Researcher: The target is a DNA helicase DnaB-like N-terminal domain-containing protein from unclassified Acidobacteriota.

Target sequence: MPTREEILATEAKVLQAMCAGTPEGTVWDQGMLLLGAYPFQDVIHQLIFDTLQEINTDLPAVIRQQLAARLTRKGFPAVDTEKFLAASVLAGEEAVALMKKLREWSRGEVRPDATVR

Starting nanobody: QVQLQESGGGLVQPGGSLRLSCAASGSISNFNGVGWYRQAPGKQREPVAISIRGKRALYAEPVKGRFTISRDNAQNKVYLQMNSLKPEDTAVYYCWLKDKETGEISWGQGTQVTVSS

Here is the predicted structure of the unmutated complex.
Amino acid sequence: MPTREEILATEAKVLQAMCAGTPEGTVWDQGMLLLGAYPFQDVIHQLIFDTLQEINTDLPAVIRQQLAARLTRKGFPAVDTEKFLAASVLAGEEAVALMKKLREWSRGEVRPDATVR
Amino acid sequence: QVQLQESGGGLVQPGGSLRLSCAASGSISNFNGVGWYRQAPGKQREPVAISIRGKRALYAEPVKGRFTISRDNAQNKVYLQMNSLKPEDTAVYYCWLKDKETGEISWGQGTQVTVSS
Repeated sequence: MPTREEILATEAKVLQAMCAGTPEGTVWDQGMLLLGAYPFQDVIHQLIFDTLQEINTDLPAVIRQQLAARLTRKGFPAVDTEKFLAASVLAGEEAVALMKKLREWSRGEVRPDATVR
Repeated sequence: QVQLQESGGGLVQPGGSLRLSCAASGSISNFNGVGWYRQAPGKQREPVAISIRGKRALYAEPVKGRFTISRDNAQNKVYLQMNSLKPEDTAVYYCWLKDKETGEISWGQGTQVTVSS
């Protein structure tokens, strides 16, 4: 079973890879597919992921220009974005494997919001 | 609060096609992402497809080339066209949206797809 520290470190590595890309290129599309409904355990991690969806681009230069500004407009000017914008050393395949691991560790827990009965 | 209703499921033979619809009670043009998950008996819910505003559609590997997600913003509907269906595609299919402002995910009730000879 993963520790909370392992989960949070893995979340940070995945977000860094999505923000800055990997040496082989971007994994933003894969992150959106695999983690679109994943419940990040760290509140700041969830905020960064949601902001990446709003920016809606896989271009690291655009993400770098917009991430802190968008967080400020959302009311979170103190978020330290630089650690997520630093170059990722993960291979693209490794980043995707970590995304899948996060889903496995959460047991695919998403809240089905059934309104019918 | 957006409410979602899926339709279009049913029983189909292998190689057949189905088109799933998801009707939203509000505008889908204001959401960061809309997508489909599926859940087979005894398995965790898994992503199938996502449509990101201003981005191309993304698909899970097992359905690439066979399924197509689309949206009709004017009708507030999301579709999943499923071609060349296989028994492995048997599952309950759920649509979801993520609210741009709150980050909340709304889920539909699910529609059963059964692929069997």

All structures and effects on binding here are computed rather than measured.

The first step is L58H, in the binder's CDR2. How does it fare?

Modeller: It scores below the starting design, which remains the incumbent. Histidine lies against the target's Asp29 and Leu33 just as leucine does, so the contacts don't explain the drop.

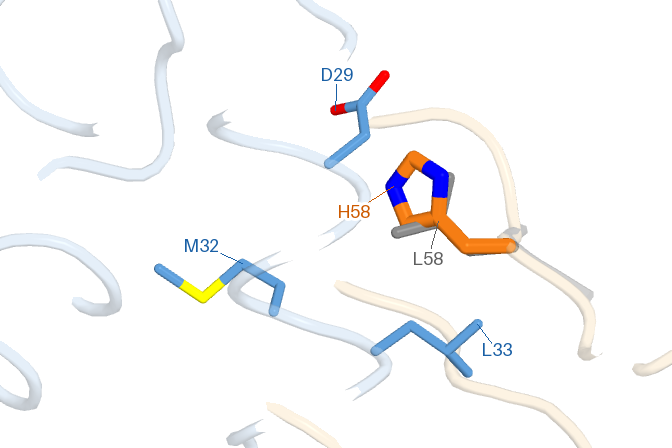
L58H beside target Asp29, Met32 and Leu33, with the old side chain gray, the new one orange and target residues blue. The close-ups each come from a single predicted structure, whose polar contacts are dashed; the text follows the consensus of the predictions, so the two can differ.

Researcher: What about I52L, also in CDR2?

Modeller: That scores far above the incumbent and replaces it. Both side chains rest on target Trp28 and Met32, while binder Arg56 gains a hydrogen bond to the backbone of target Asn56. Moving the side chain's branch away from the backbone may let it fit this hydrophobic patch better.

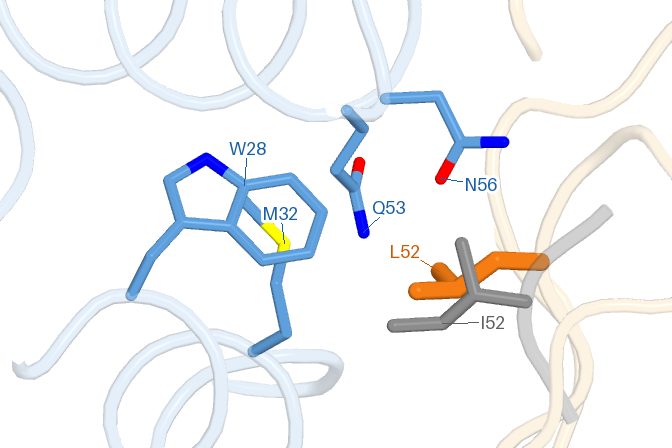
I52L with target Trp28, Met32, Gln53 and Asn56.

Researcher: And L52P together with R53K?

Modeller: The pair scores far below the incumbent. Proline keeps target Trp28 but loses Met32. Lysine preserves the main-chain bond to target Asn56, but only touches Glu54, whose backbone arginine hydrogen-bonds. Proline may distort the loop, though this step cannot separate the mutations.

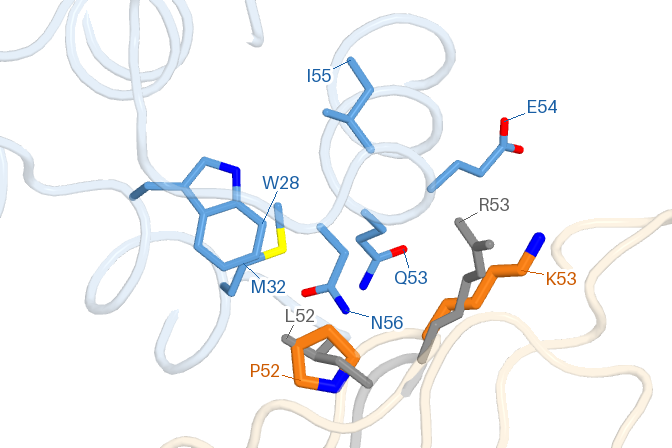
L52P and R53K with target Trp28, Met32, Glu54 and Asn56.

Researcher: How does L58N do?

Modeller: It scores above the incumbent and is carried forward. Leucine now touches only target Asp29, whereas asparagine also hydrogen-bonds to that residue's backbone and reaches Leu33. A small amide plausibly suits this partly polar spot. Elsewhere, binder Tyr37 gains a bond to the backbone of target Ala37.

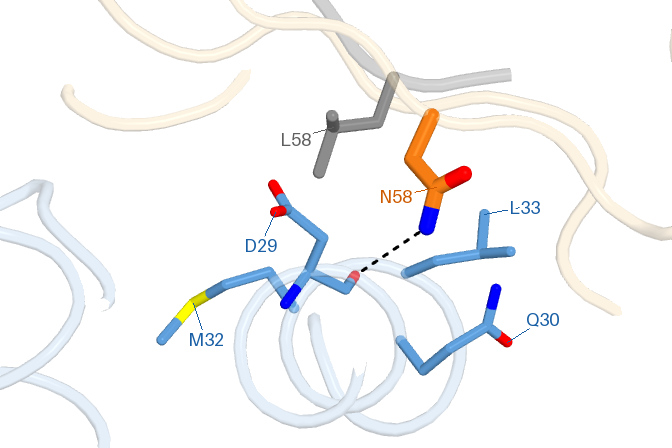
L58N near target Asp29, Gln30, Met32 and Leu33.

Researcher: In CDR3, what happens with I105Y?

Modeller: The variant scores far below the incumbent. Isoleucine sits against target Ala37 and Arg111, and its backbone pairs with that of Ala114. With tyrosine, the nanobody cannot be placed reliably, so its contacts are unknown. The ring may be too bulky for this space.

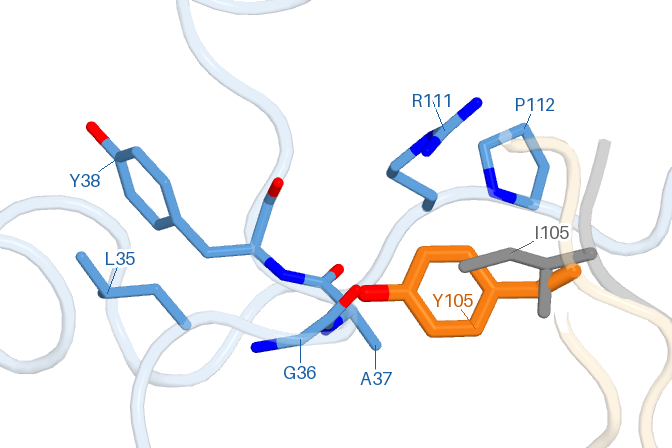
I105Y laid onto the earlier design's pose, with target Gly36, Ala37, Tyr38 and Arg111.

Researcher: What about G33S in CDR1, combined with N58D?

Modeller: Together they score far below the incumbent, and no dependable binding arrangement emerges. Beforehand, binder Gly33 grazes target Gln53, and binder Asn58 bonds to the backbone of target Asp29. Aspartate would bring a negative charge beside that acidic residue, so repulsion is plausible, but the serine could also be responsible.

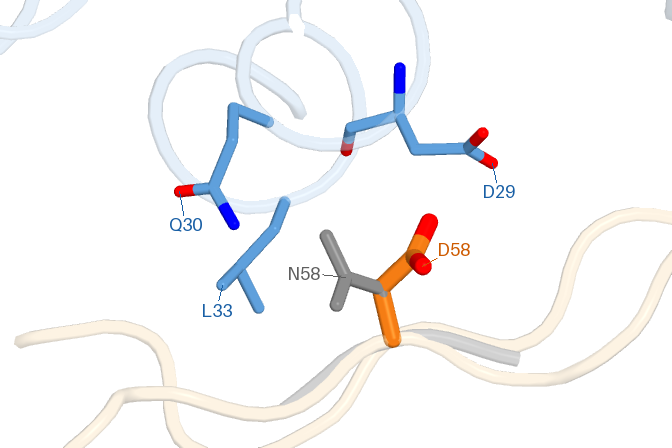
N58D laid onto the earlier design's pose, with target Asp29, Gln30 and Leu33.

Researcher: And I50E, in CDR2?

Modeller: It scores below the incumbent. Glutamate still meets target Met32 and Leu33, but a charge probably suits those greasy side chains less well than isoleucine does. Binder Arg53 also loses its bond to the backbone of target Glu54.

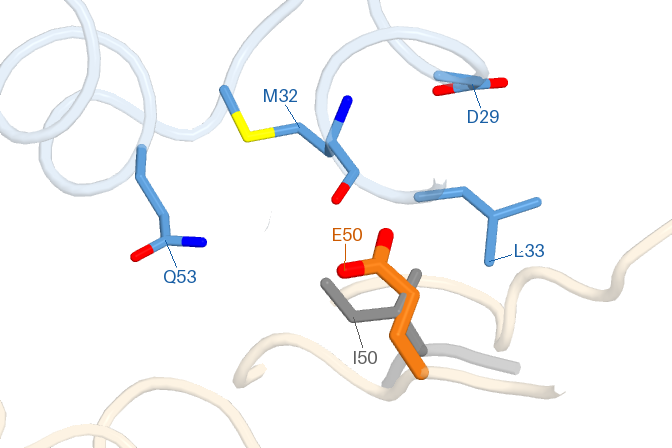
I50E among target Asp29, Met32, Leu33 and Gln53.

Researcher: What does R56S do in the same loop?

Modeller: It scores level with the incumbent, so arginine stays. Arginine forms salt bridges with target Asp29 and Asp58, leans on Trp28 and bonds to the Asn56 backbone. Serine makes no lasting contact. Binder Lys55 picks up contacts with target Trp28 and Asn56, which may compensate.

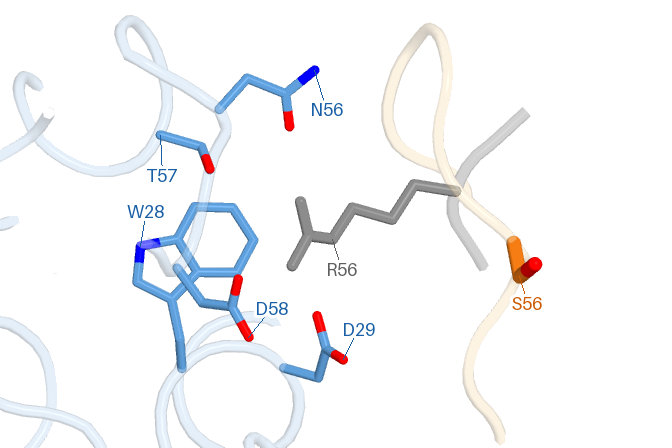
R56S with target Trp28, Asp29, Asn56 and Asp58.

Researcher: How about I50Y?

Modeller: Tyrosine scores far below the incumbent. It keeps isoleucine's contacts with target Met32 and Leu33 and adds a hydrogen bond to Gln53. However, binder Asn32 loses target Gln53 and Glu54, and binder Arg53 loses its Glu54 bond. The larger ring may push neighbouring parts of the interface apart.

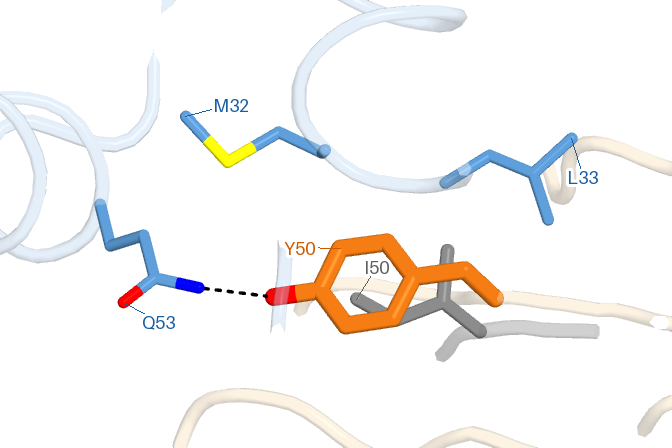
I50Y beside target Met32, Leu33 and Gln53.

Researcher: What comes of N32S, in CDR1?

Modeller: It scores about the same as the incumbent and is not kept. Asparagine touches target Gln53 and Glu54, while the shorter serine gives up Glu54 and hydrogen-bonds to Gln53. That looks like an even trade.

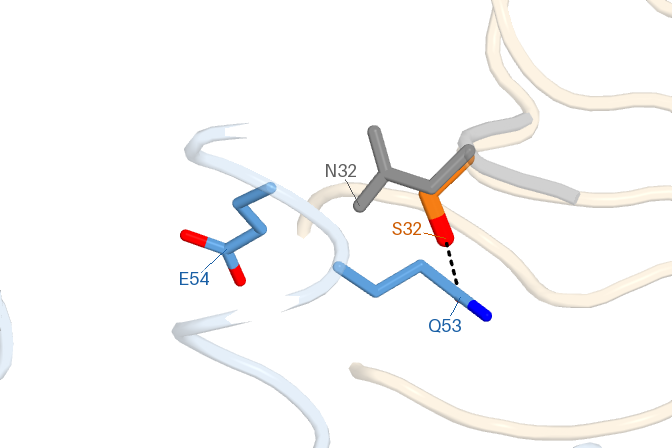
N32S with target Gln53 and Glu54.

Researcher: And W96T, in CDR3?

Modeller: This scores on a par with the incumbent, which stands. Tryptophan lies against target Gly36, and threonine has no persistent partner. The big ring apparently adds little there.

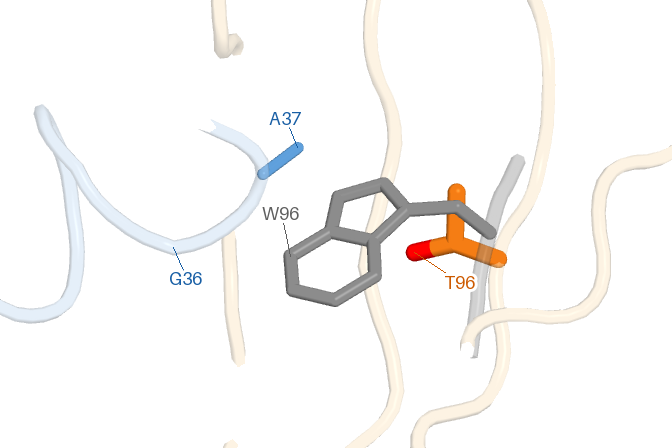
W96T near target Gly36 and Ala37.

Researcher: What about W96Y?

Modeller: It too scores level, and tryptophan stays. Tyrosine only brushes target Gly36, which supports the idea that close packing at this position is dispensable.

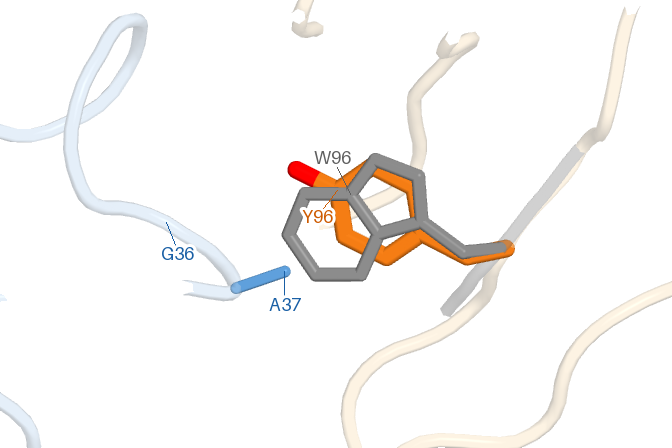
W96Y near target Gly36 and Ala37.

Researcher: Back in CDR2, how does R56I fare?

Modeller: It scores neither above nor below the incumbent and is set aside. Isoleucine holds none of arginine's contacts, but binder Lys55 now meets target Trp28 and forms a salt bridge with Asp29. As with serine, a neighbour may be covering for a residue that looks essential from its contacts alone.

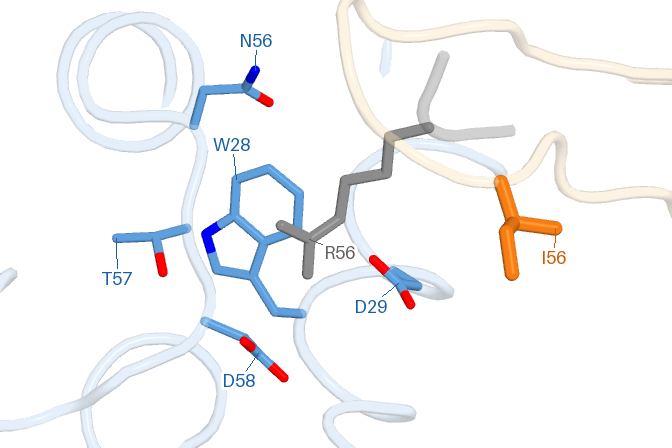
R56I with target Trp28, Asp29, Asn56 and Asp58.

Researcher: What about G33A in CDR1 with G103A in CDR3?

Modeller: The pair scores above the incumbent, and both mutations carry forward. Binder Ala33 only skims target Gln53, as glycine does. Binder Ala103 keeps its main-chain bond to target Arg111 and adds packing against Asp50. That contact may help, and replacing glycines may steady the loops, but neither mutation can take the credit alone.

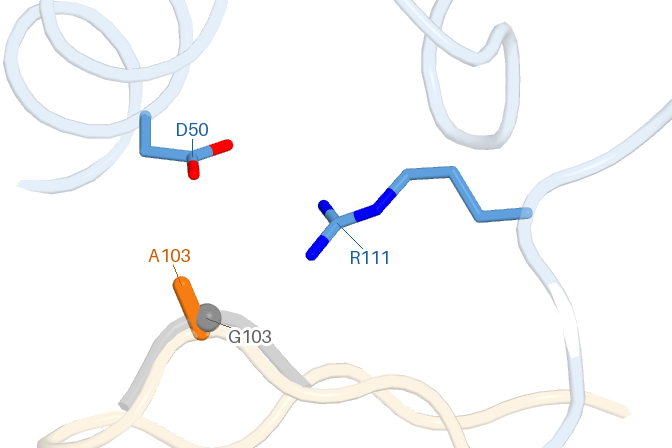
G103A with target Asp50 and Arg111.

Researcher: How does R53D, in CDR2, compare?

Modeller: It scores even with the new incumbent, so arginine remains. Aspartate loses the bond to the target's Glu54 backbone and the packing against Asn56, but its own backbone still bonds to Asn56. Tolerance of a charge reversal suggests that this side chain matters little.

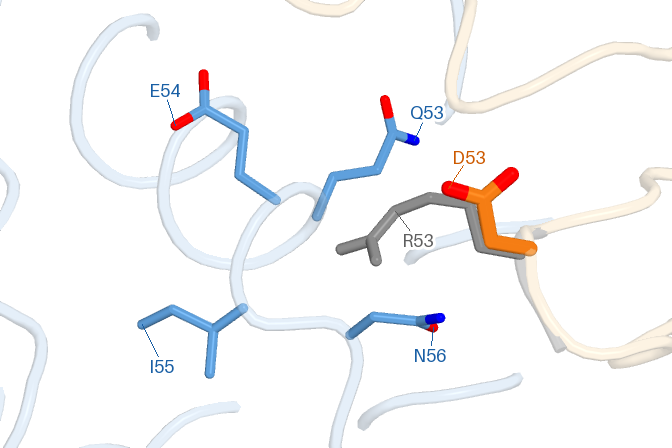
R53D alongside target Gln53, Glu54, Ile55 and Asn56.

Researcher: And N58R?

Modeller: The two designs score alike, and asparagine is retained. Arginine exchanges the bond to the target's Asp29 backbone and the Leu33 contact for packing and a salt bridge with Asp29. Either way of engaging that aspartate seems to serve.

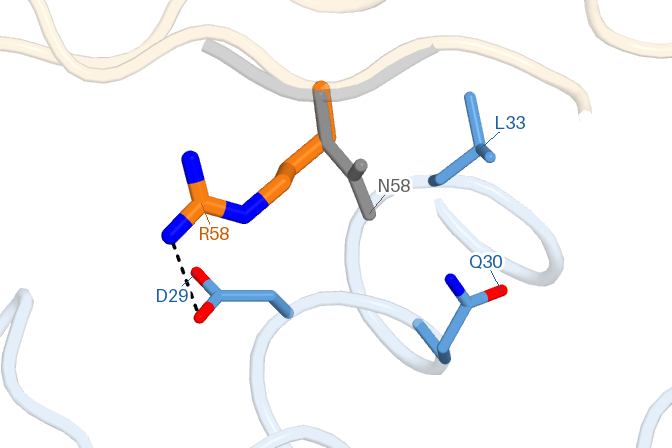
N58R near target Asp29, Gln30 and Leu33.

Researcher: What happens with L52M?

Modeller: Methionine scores level with the incumbent, leaving leucine in place. It keeps target Met32 and Gln53 but loses Trp28, which binder Lys55 now touches. Like leucine, it is hydrophobic and lacks isoleucine's branch next to the backbone, which may be why both fit.

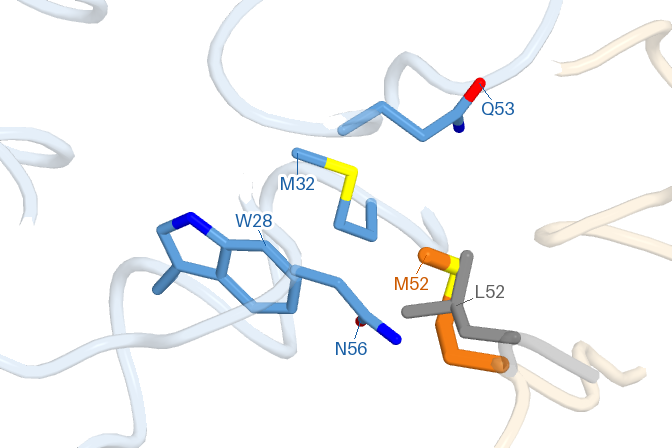
L52M with target Trp28, Met32, Gln53 and Asn56.

Researcher: And K100R, in CDR3?

Modeller: It scores much the same as the incumbent and is not adopted. Lysine and arginine both scarcely reach target Glu54, so the swap changes little at the interface.

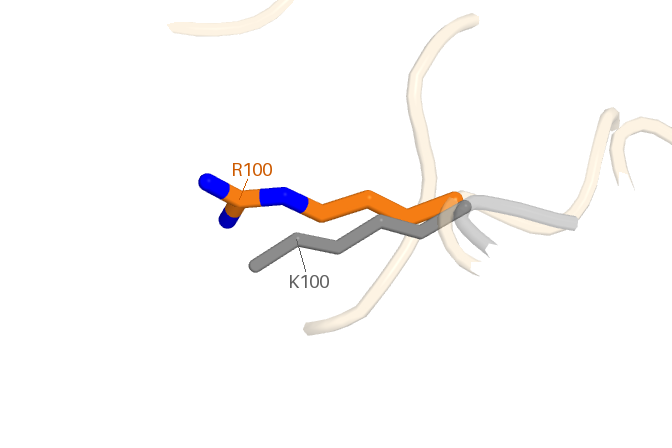
K100R, with no target residue close enough to be drawn.

Researcher: Which design comes out best overall?

Modeller: The one carrying G33A, I52L, L58N and G103A, which scores far above the start and has a confidently predicted interface.

Final sequence: QVQLQESGGGLVQPGGSLRLSCAASGSISNFNAVGWYRQAPGKQREPVAISLRGKRANYAEPVKGRFTISRDNAQNKVYLQMNSLKPEDTAVYYCWLKDKETAEISWGQGTQVTVSS

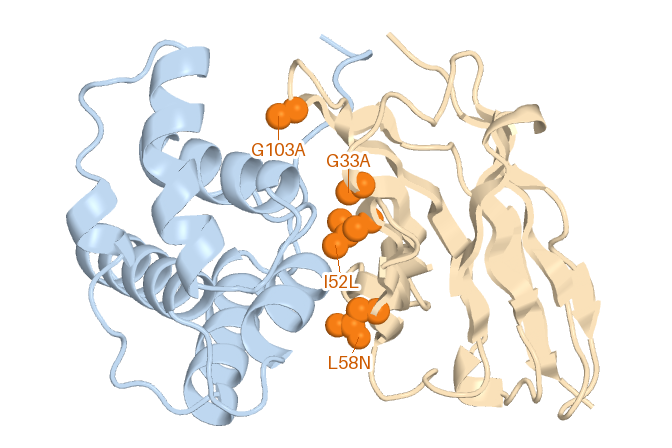
The whole final complex, with the target pale blue, the binder pale orange and side chains that differ from the start as orange spheres.

Researcher: What does this target want from a binder?

Modeller: The predictions favor well-fitted hydrophobic side chains in CDR2 against the target's Trp28, Met32 and Leu33: isoleucine at binder position 50, and leucine or methionine at 52. At binder position 58, they favor asparagine or arginine, which make polar interactions with target Asp29. Alanines at binder positions 33 and 103 are favored as a pair.

Elsewhere in the modelled interface, binder Ile105 and Trp107 lie against target Ala37 and bond to the backbone of the loop from Arg111 to Ala114. Binder Lys98 pairs with target Asp50, and binder Tyr37 meets target Ala37 and Val110. Of these binder residues only Ile105 is varied, so the case for the others rests on their contacts. Binder positions 32, 53, 56, 96 and 100 tolerate the single mutations tried, without gain.

The predictions argue against glutamate or tyrosine at binder position 50, isoleucine at 52, histidine at 58 and tyrosine at 105. Proline at 52 and aspartate at 58 are also suspect, though each appears only alongside another mutation.